# Substitutions in a nanobody against a Novosphingobium DUF11 protein

The nanobody covers a patch of β-strands and adjoining loops, rich in alanine and other aliphatic residues, on a DUF11 domain-containing protein from an unclassified Novosphingobium. All structures here are models, so every effect on binding is a prediction rather than a measurement.

Target sequence, possibly one domain of the protein: MLAAALSATKTSRVISDPVNGTTNPKMIPGATIEYCIAVSNAAGSAAATSVAVNDPLPANLTFDAGFGVKTNGSVVSGVCQADGTGVGDFTSNTVTGTIASVAASETKTLVFRASIN

Starting nanobody: QVQLVESGGGSVQAGGSLRLSCAASGNISSIKVMGWFRQGPGKEREGVASILRDPVLLYYTDSVKGRFTISQDNAKNTIYLQMNSLKPEDTAMYFCAGGNRRSIPVDDVDEYAYWGRGTQVTVSS

This is the structural model for those sequences.
């Protein structure tokens, strides 16, 4: 059995903005952005457990504490889901979380939201 | 090219702490992953802790979880390994490694392009 081989990508999407609401929202002050960090483990690899994610938040964003940090989520048909049951944290201006397990050929997610200042 | 220079090794008694540093210089932008490996007497080199630089992903081998912490200071192009609650079995030469791929190839030394010369850590009982 080969060791784990982990990779990660970070993507985002605009959820809403104060002018357009949820209809064709734009990256303007007050917009809500959802970020997804997808952690993948290569085919044929051993599972990786307790994988830590740290994502410092840029100064121009405000963390959405109401949404929180959701870990152990999934990707369905290439689309990141906010379905994780794990709970991360936001401390020292950094989003943190642990992904419990990433099996071979599996992808797990950490999802959070922030607003543009 | 990239140079990696480790520091902070030494001798401590069991239960003690050490902090290792690895300063990177040269073509820093090519480094996507960095980490610490160790090789104890009569053992193969093994991964200890690794950090993917963007997005930040941290990995630790099971024997050090809860005791060791990897971190980075991008302003200084340096990674650190804080080693607490040290045990005699942590005795090893510790190597800093860097790779060009955006992945953490746990224990796959061939996937790391850059290596430091190592720093010795000795933990006595």
């Amino acid at each position: 059995m080969l060791a784990a081989a982990l990779s990660a990508t970070k993507t985002s999407r605009v959820i809403s903005d104060p002018v357009n609401g949820t209809t064709n929202p734009k990256m303007i002050p007050g917009a809500t952005i959802e970020y997804c960090i997808a952690v993948s483990n290569a085919a044929g690899s051993a599972a990786a457990t307790s994988v830590a994610v740290n994502d410092p938040l840029p100064a121009n964003l405000t963390f959405d504490a109401g949404f929180g940090v959701k870990t152990n989520g999934s990707v369905v048909s290439g689309v990141c889901q906010a379905d994780g049951t794990g709970v991360g944290d936001f401390t020292s201006n950094t989003v943190t979380g642990t992904i419990a397990s990433v099996a071979a050929s599996e992808t797990k997610t950490l999802v959070f939201r922030a607003s543009i200042n | 090219q990239v140079q990696l220079v480790e520091s902070g090794g030494g001798s401590v008694q069991a239960g003690g702490s050490l902090r290792l540093s690895c300063a990177a210089s040269g073509n820093i932008s090519s480094i996507k992953v960095m980490g610490w490996f160790r090789q104890g007497p009569g053992k193969e080199r093994e991964g200890v802790a690794s950090i993917l630089r963007d997005p930040v992903l941290l990995y630790y081998t099971d024997s050090v979880k809860g005791r060791f912490t990897i971190s980075q200071d991008n302003a200084k192009n340096t990674i650190y390994l804080q080693m607490n609650s040290l045990k005699p079995e942590d005795t090893a030469m510790y190597f800093c490694a860097g790779g060009n791929r955006r992945s953490i190839p746990v224990d796959d030394v061939d996937e790391y392009a850059y290596w430091g010369r190592g720093t010795q850590v000795t933990v006595s009982s």

Numbering is sequential along each chain and follows no antibody scheme. Residues belong to the binder unless marked as the target's.

At the start, CDR2 forms backbone hydrogen bonds with target A52 and N54, and CDR3 with target A4 and L6. Framework K65 hydrogen-bonds to target T49. Each step modifies the best design so far and is compared with it.

## Step 1: L52F/L58K/S103A/P105H

In CDR2, L52 grazes target A8, while L58 packs against target A52 and shares a backbone hydrogen bond with it. In CDR3, S103 rests on target S7 and P105 skims target A4. Together the substitutions are expected to hurt binding.

F52 reaches target L6 as L57 loses it, and K58 keeps the hydrogen bond without the packing. A103 stays on target S7, H105 meets target L2 and A5, and D107 gains target A3. The lost CDR2 packing may outweigh these gains.

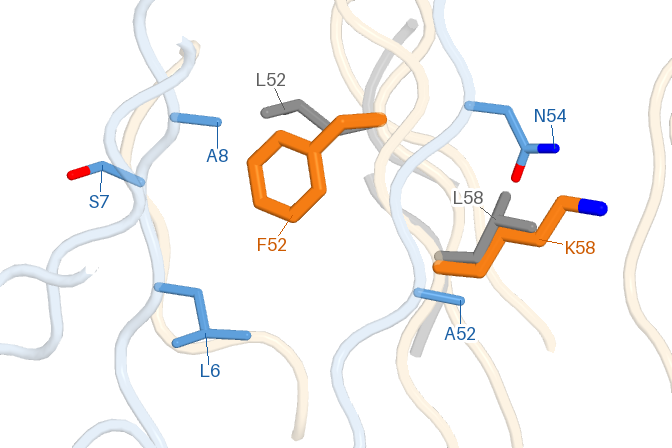
L58K and L52F near target L6, A8 and A52, with old side chains in gray, new ones in orange and target residues in blue. In every panel, a dashed line is a polar contact in that particular model; the text goes by what most predictions agree on, which may be fewer bonds.

## Step 2: I104V

I104 in CDR3 forms a backbone hydrogen bond with target L6. Shortening it by one carbon is expected to hurt.

The variant has no reliably modeled binding position. Valine offers the same backbone groups, so isoleucine's shape may help seat the loop, although the contacts do not show how.

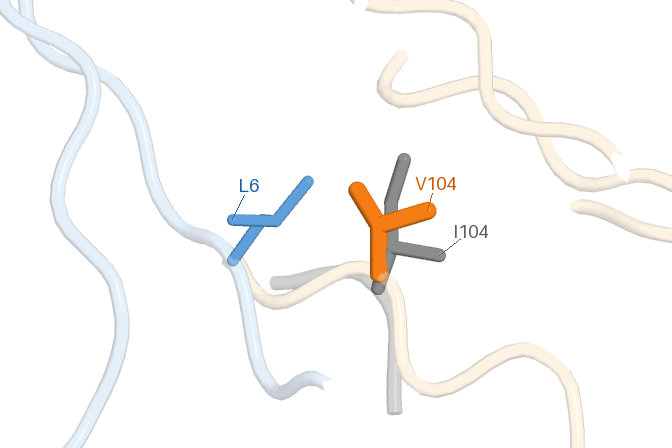
I104V beside target L6.

## Step 3: Y59D

Y59 in CDR2 lies against target A48. Aspartate here is expected to hurt badly.

No dependable complex emerges. A short, charged side chain is probably a poor replacement for a broad aromatic ring on this nonpolar surface.

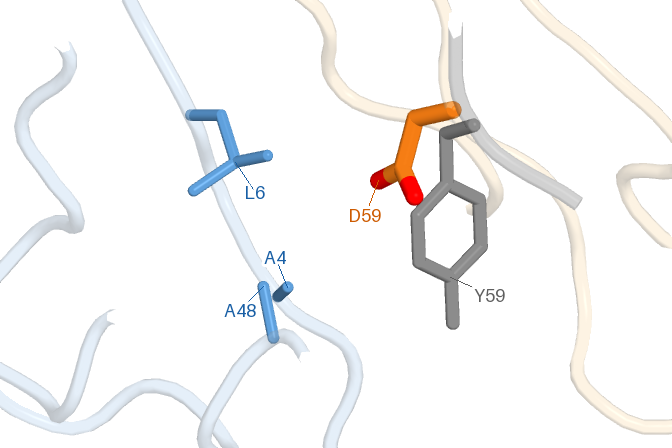
Y59D with target A4, L6 and A48.

## Step 4: R102N/I104Y/V106A

In CDR3, R102 brushes target L6, S7 and A8, I104 bonds to the target L6 backbone, and V106 covers target A3 and A4, with a backbone bond to A4. The set is expected to hurt substantially.

The binder's placement becomes uncertain. A bulky ring at 104 and a smaller side chain at 106 could both unsettle the loop, but their effects cannot be separated.

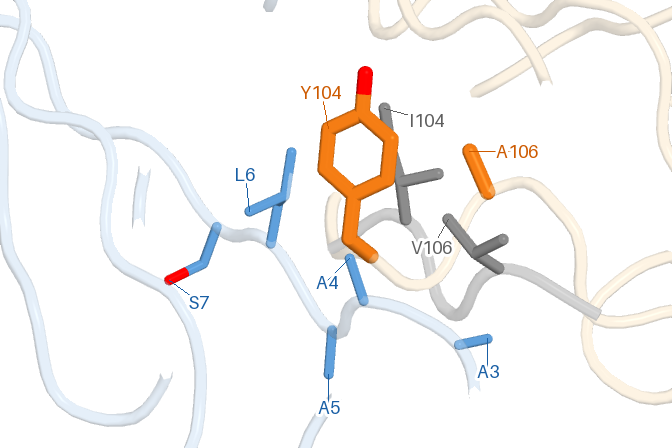
I104Y and V106A along target A3 to S7.

## Step 5: L52Q/L57S/I104F

L52 lightly touches target A8, L57 nestles among target L6, V39 and V51, and I104 pairs with the target L6 backbone. These replacements are expected to hurt severely.

The model cannot place the variant with confidence. Serine would leave the greasy patch under L57 poorly covered, though the other substitutions may contribute.

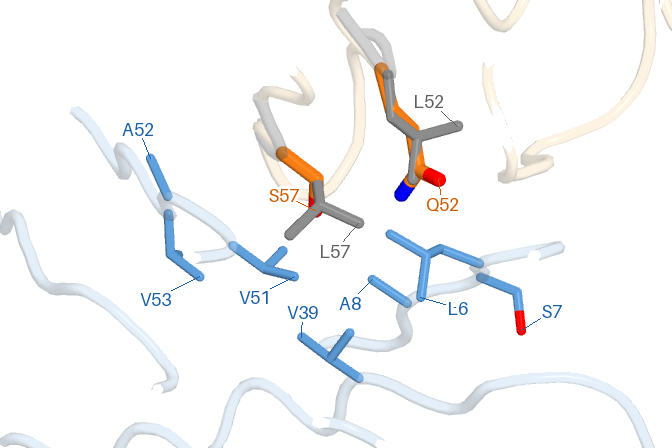
L57S and L52Q, overlaid on the earlier design's pose, near target L6, A8, V39 and V51.

## Step 6: V56I/Y59F/I104K

V56 in CDR2 packs against target N54 and bonds to its backbone, Y59 contacts target A48, and I104 bonds to target L6. Binding is expected to be hurt a great deal.

No binding mode is well supported. The CDR2 changes are conservative, making the charged lysine at 104 a plausible but unproven cause.

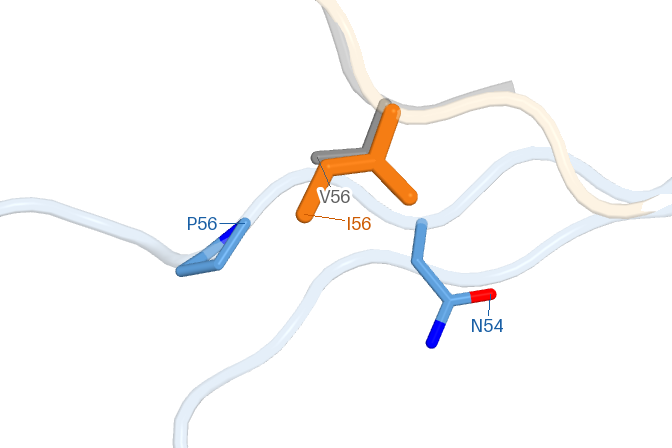
V56I near target N54 and P56.

## Step 7: P55I/S103M/V106M

P55 in CDR2 sits against target A8, T9, K10 and I37. S103 contacts target S7, and V106 target A3 and A4. Enlarging all three is expected to hurt considerably.

The complex is too uncertain for its contacts to be read. Losing proline's compact, rigid ring may reshape CDR2, and the methionines could also disturb CDR3.

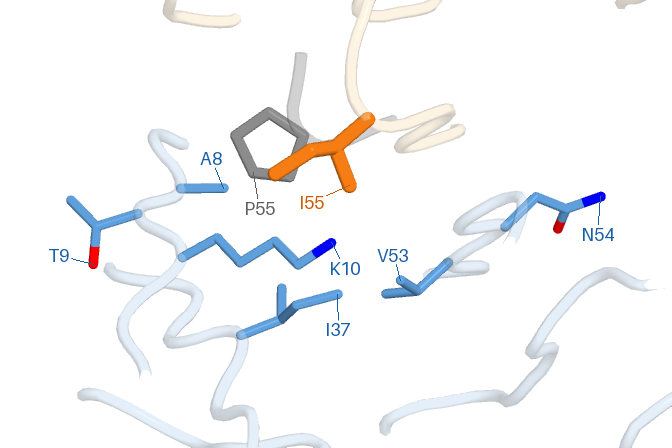
P55I with target A8, T9, K10 and I37.

## Step 8: P55E/R102K/I104L/P105T

P55 lies on target A8 to K10 and I37, and I104 bonds to target L6. R102 and P105 only skim the target, at L6 to A8 and at A4 respectively. This combination is expected to hurt greatly.

The variant finds no convincing position. Glutamate might in principle pair with target K10, but removing two prolines and reshaping residue 104 could loosen both loops.

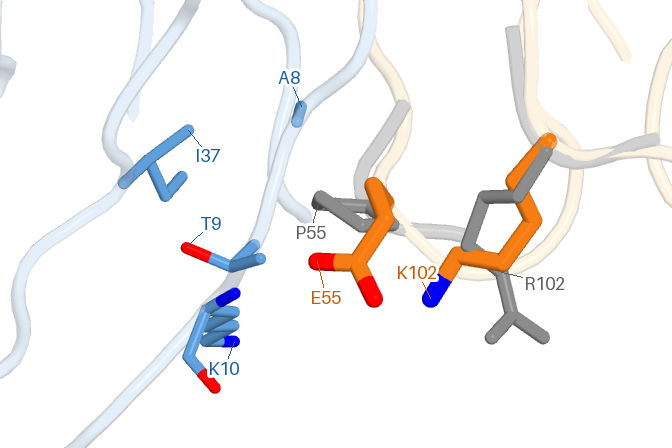
P55E and R102K, with target A8, T9, K10 and I37.

## Step 9: I28T/S103I

I28 in CDR1 has no lasting target contact, and S103 rests on target S7. The pair is expected to help, and it becomes the best design so far.

T28 also stays clear of the target, while I103 packs against target A5. A hydrophobic side chain plausibly suits that alanine-rich loop, although a contribution from T28 cannot be excluded.

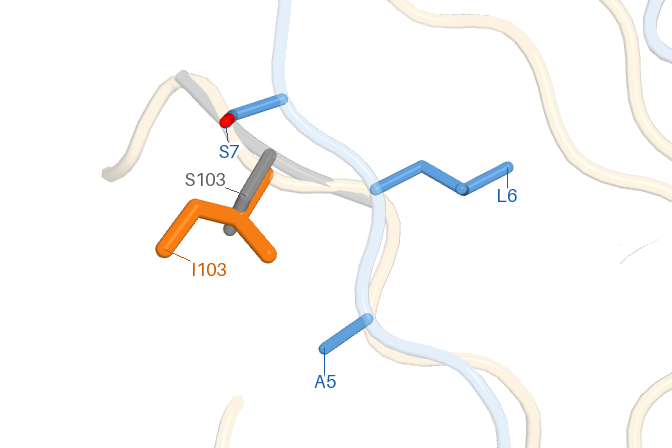
S103I beside target A5, L6 and S7.

## Step 10: L57D/I104R

L57 now contacts target L6, V39, V51 and V53, and I104 retains its backbone bond to target L6. Charging both positions is expected to hurt badly.

No trustworthy arrangement results. Burying charges against aliphatic side chains would strip away their water with little compensation, which probably contributes.

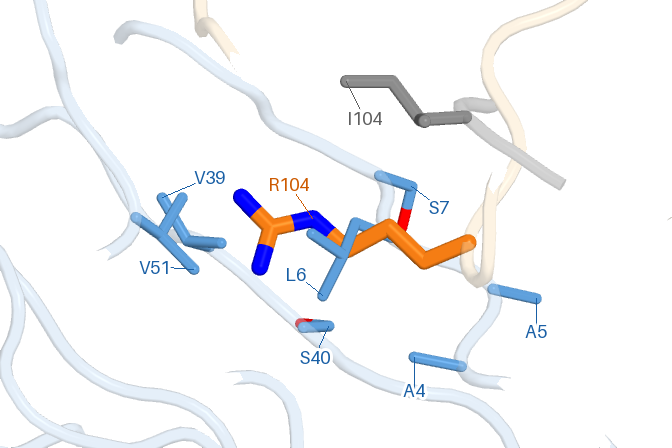
I104R, overlaid on the earlier design's pose, near target L6, V39 and V51.

## Step 11: R102K

R102 makes only glancing contact with target L6, S7 and A8. Lysine is expected to help and is carried forward.

K102 keeps the positive charge and brushes just target L6 and S7. These marginal contacts do not explain the gain. They do suggest that R102K was not the main problem in step 8.

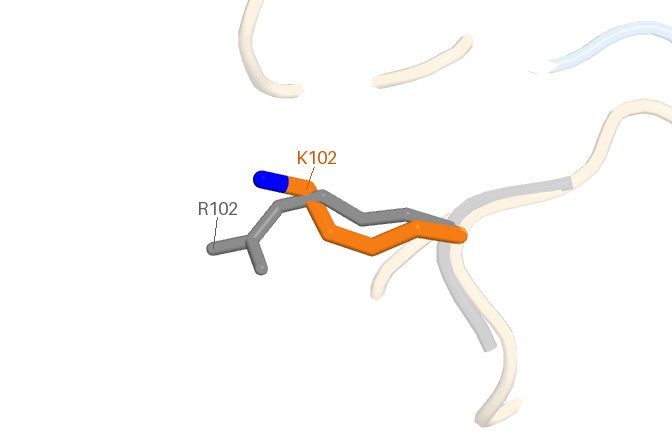
R102K, with no target residue close enough to be drawn.

## Step 12: P105N/V106L/D107N/E111L

In CDR3, P105 skims target A4 and A5, and V106 packs against target A4 and bonds to its backbone. D107 and E111 lack steady contacts. The four substitutions are expected to help, and all are kept.

N105 settles on target A5, and N107 packs against target A3 while hydrogen-bonding to the target M1 backbone. L106 merely grazes target A4, without the backbone bond, and L111 makes no steady contact. The new hold on the target's N-terminal loop may outweigh that loss, but no single substitution can be credited.

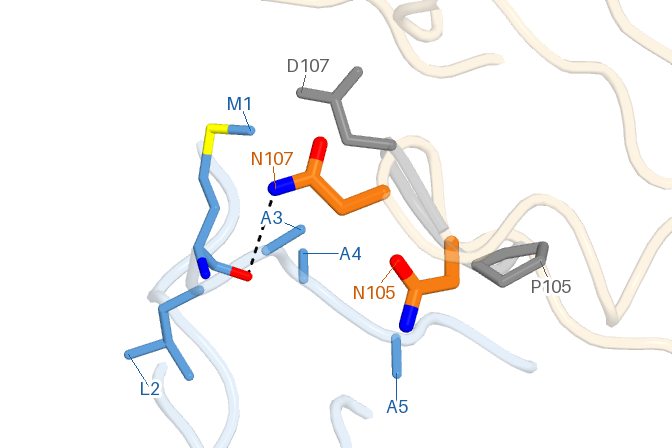
P105N and D107N along target M1 to A5.

## Step 13: Y59S/N107H

Y59 by now spans target L6, A48 and V51, and N107 engages target M1 and A3. The two changes are expected to hurt markedly.

H107 preserves the hydrogen bond and packs against target M1 and A3. S59, however, loses all steady contact, and P55 slips off target T9. Loss of the aromatic ring is the likelier cause, consistent with step 3.

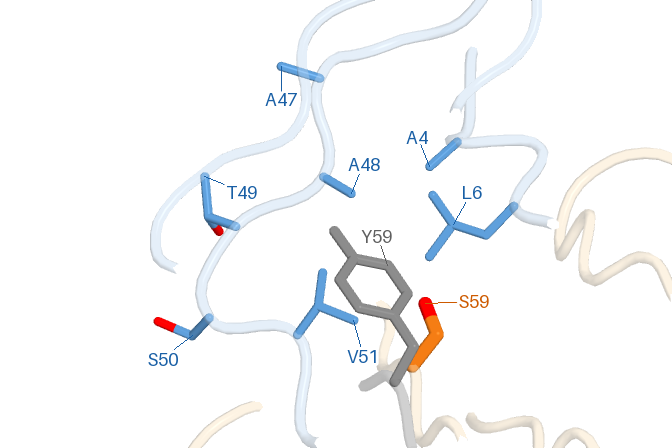
Y59S with target L6, A48 and V51.

## Step 14: L52Q/P55D/L58F/Y59A

In CDR2, L52 brushes target S7 and A8, and P55 contacts target A8, T9 and I37. L58 pairs with target A52, and Y59 covers target L6, A48 and V51. Replacing them together is expected to hurt severely.

The modeled placement is unreliable. Removing both the proline and the tyrosine probably costs much of the loop's nonpolar fit.

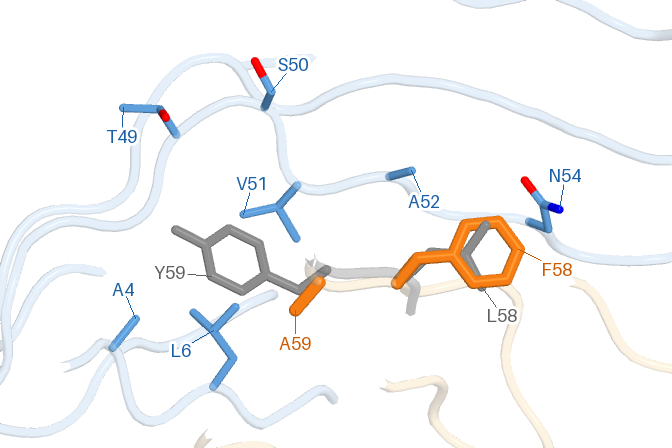
L58F and Y59A, overlaid on the earlier design's pose, near target L6, V51, A52 and N54.

## Step 15: P55S/L57M/L58S/N105A

P55 rests on target A8, T9 and I37, L57 on target V39 and V51, L58 on target A52, and N105 on target A5. The set is expected to hurt.

S55 leaves the proline's site and only grazes target N54 and P56, while V56 shifts its packing from target N54 to I37. M57 extends its reach to target L6, S7 and A8. S58 keeps only its backbone bond, and A105 stays on target A5. Methionine's wider coverage apparently cannot offset the packing lost at 55 and 58.

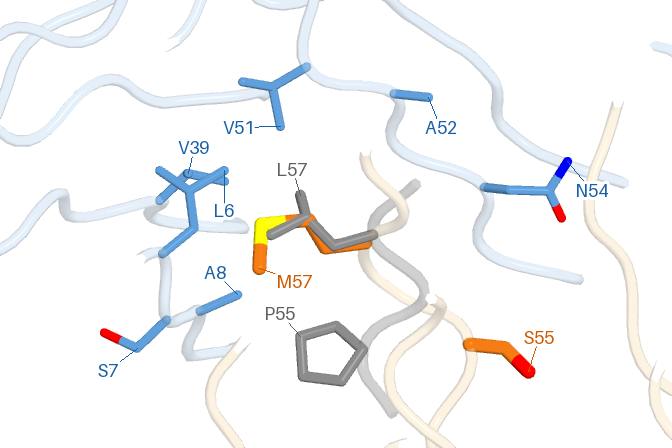
L57M and P55S near target L6, A8, V39, V51 and N54.

## Step 16: P55S

Here only P55, which contacts target A8, T9 and I37, changes. Serine is expected to hurt by a wide margin.

S55 scarcely reaches target A8, although L57 gains target L6 and A8, and L58 gains target N54. Proline's packing and rigidity therefore seem hard to replace. The milder loss in step 15 suggests that its other substitutions partly compensated.

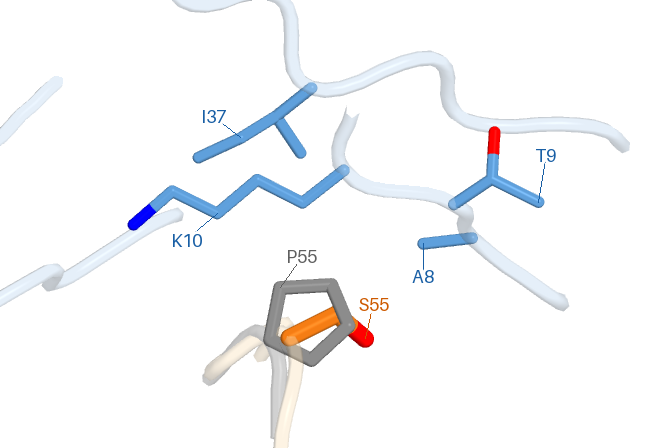
P55S with target A8, T9, K10 and I37.

## Step 17: R53L/N100D/N107K

R53 in CDR2 and N100 in CDR3 have no persistent target contacts. N107 bonds to the target M1 backbone and packs against target A3. These substitutions are expected to help, giving a new best design so far.

L53 and D100 remain out of steady contact. K107 keeps target A3 but loses the hydrogen bond, and N105 loses target A5. The contacts do not account for the improvement, which might involve loop shape or charge distribution.

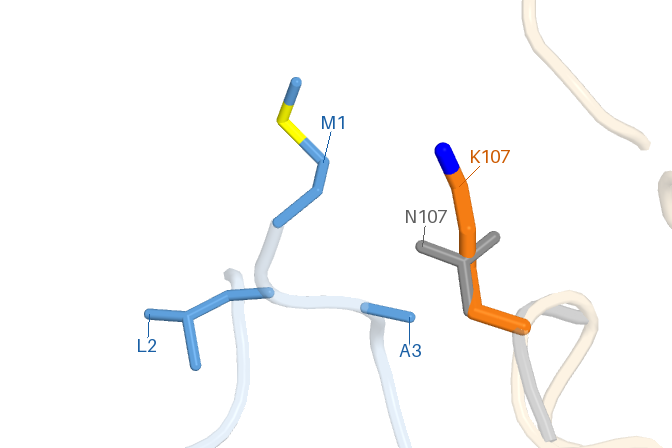
N107K beside target M1, L2 and A3.

## Step 18: V56M/K102R/I103S/K107I

V56 packs against and bonds to target N54, K102 skims target L6 and S7, I103 lies on target A5, and K107 on target A3. Together the changes are expected to hurt substantially.

M56 retains the valine's contacts, and R102 the lysine's. S103 trades packing on target A5 for a hydrogen bond to the target L6 backbone, and I107 covers target M1 and A3. Reversing substitutions kept in steps 9 and 11 may explain part of the loss, but the contacts single out no cause.

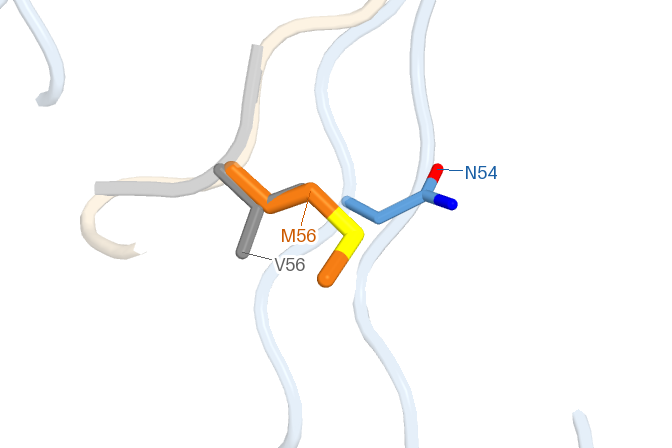
V56M beside target N54.

## The final design

The best design overall comes from step 17 and carries I28T/R53L/N100D/R102K/S103I/P105N/V106L/D107K/E111L. Its interface is modeled with confidence, and it is predicted to bind far better than the starting nanobody.

Final sequence: QVQLVESGGGSVQAGGSLRLSCAASGNTSSIKVMGWFRQGPGKEREGVASILLDPVLLYYTDSVKGRFTISQDNAKNTIYLQMNSLKPEDTAMYFCAGGDRKIINLKDVDLYAYWGRGTQVTVSS

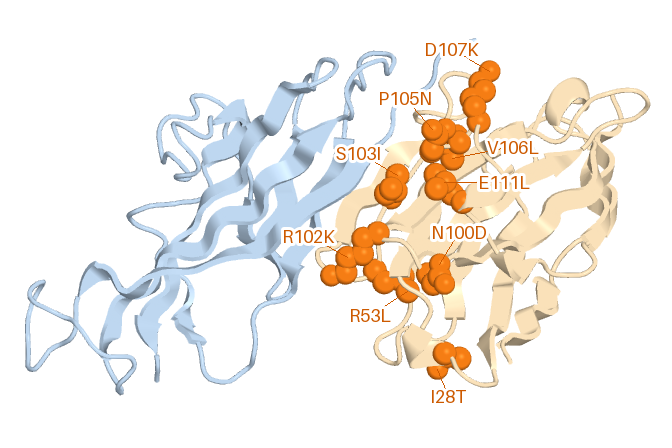
The whole final complex, with the target in pale blue, the binder in pale orange and side chains that differ from the start as orange spheres.

## What the target wants from a binder

The predictions favor a CDR2 that pairs with the target's strand backbone and covers the nonpolar surface beside it. V56 and L58 supply backbone bonds and packing at target N54 and A52. A compact proline at 55 fits target A8, T9, K10 and I37, an aliphatic leucine at 57 covers target V39 and V51, and an aromatic tyrosine at 59 spans target A4, L6, A48 and V51. L52 adds packing on target A8. Framework K65, never varied, hydrogen-bonds to target T49.

In CDR3, the models favor isoleucine at 104, bonded to the target L6 backbone, and lysine over arginine at 102. Hydrophobic I103 on target A5 and K107 on target A3 also belong to the best design, though neither was tested alone. Positions 105 to 107 accept change, and their hydrogen bonds to target A4 and M1 appear dispensable.

The predictions argue against small polar or charged residues at 55 and 59, and against replacing I104, even with valine. Polar residues at 57 also look unfavorable, although they were tried only alongside changes at 104. Extra contacts elsewhere are not predicted to make up for lost packing in CDR2.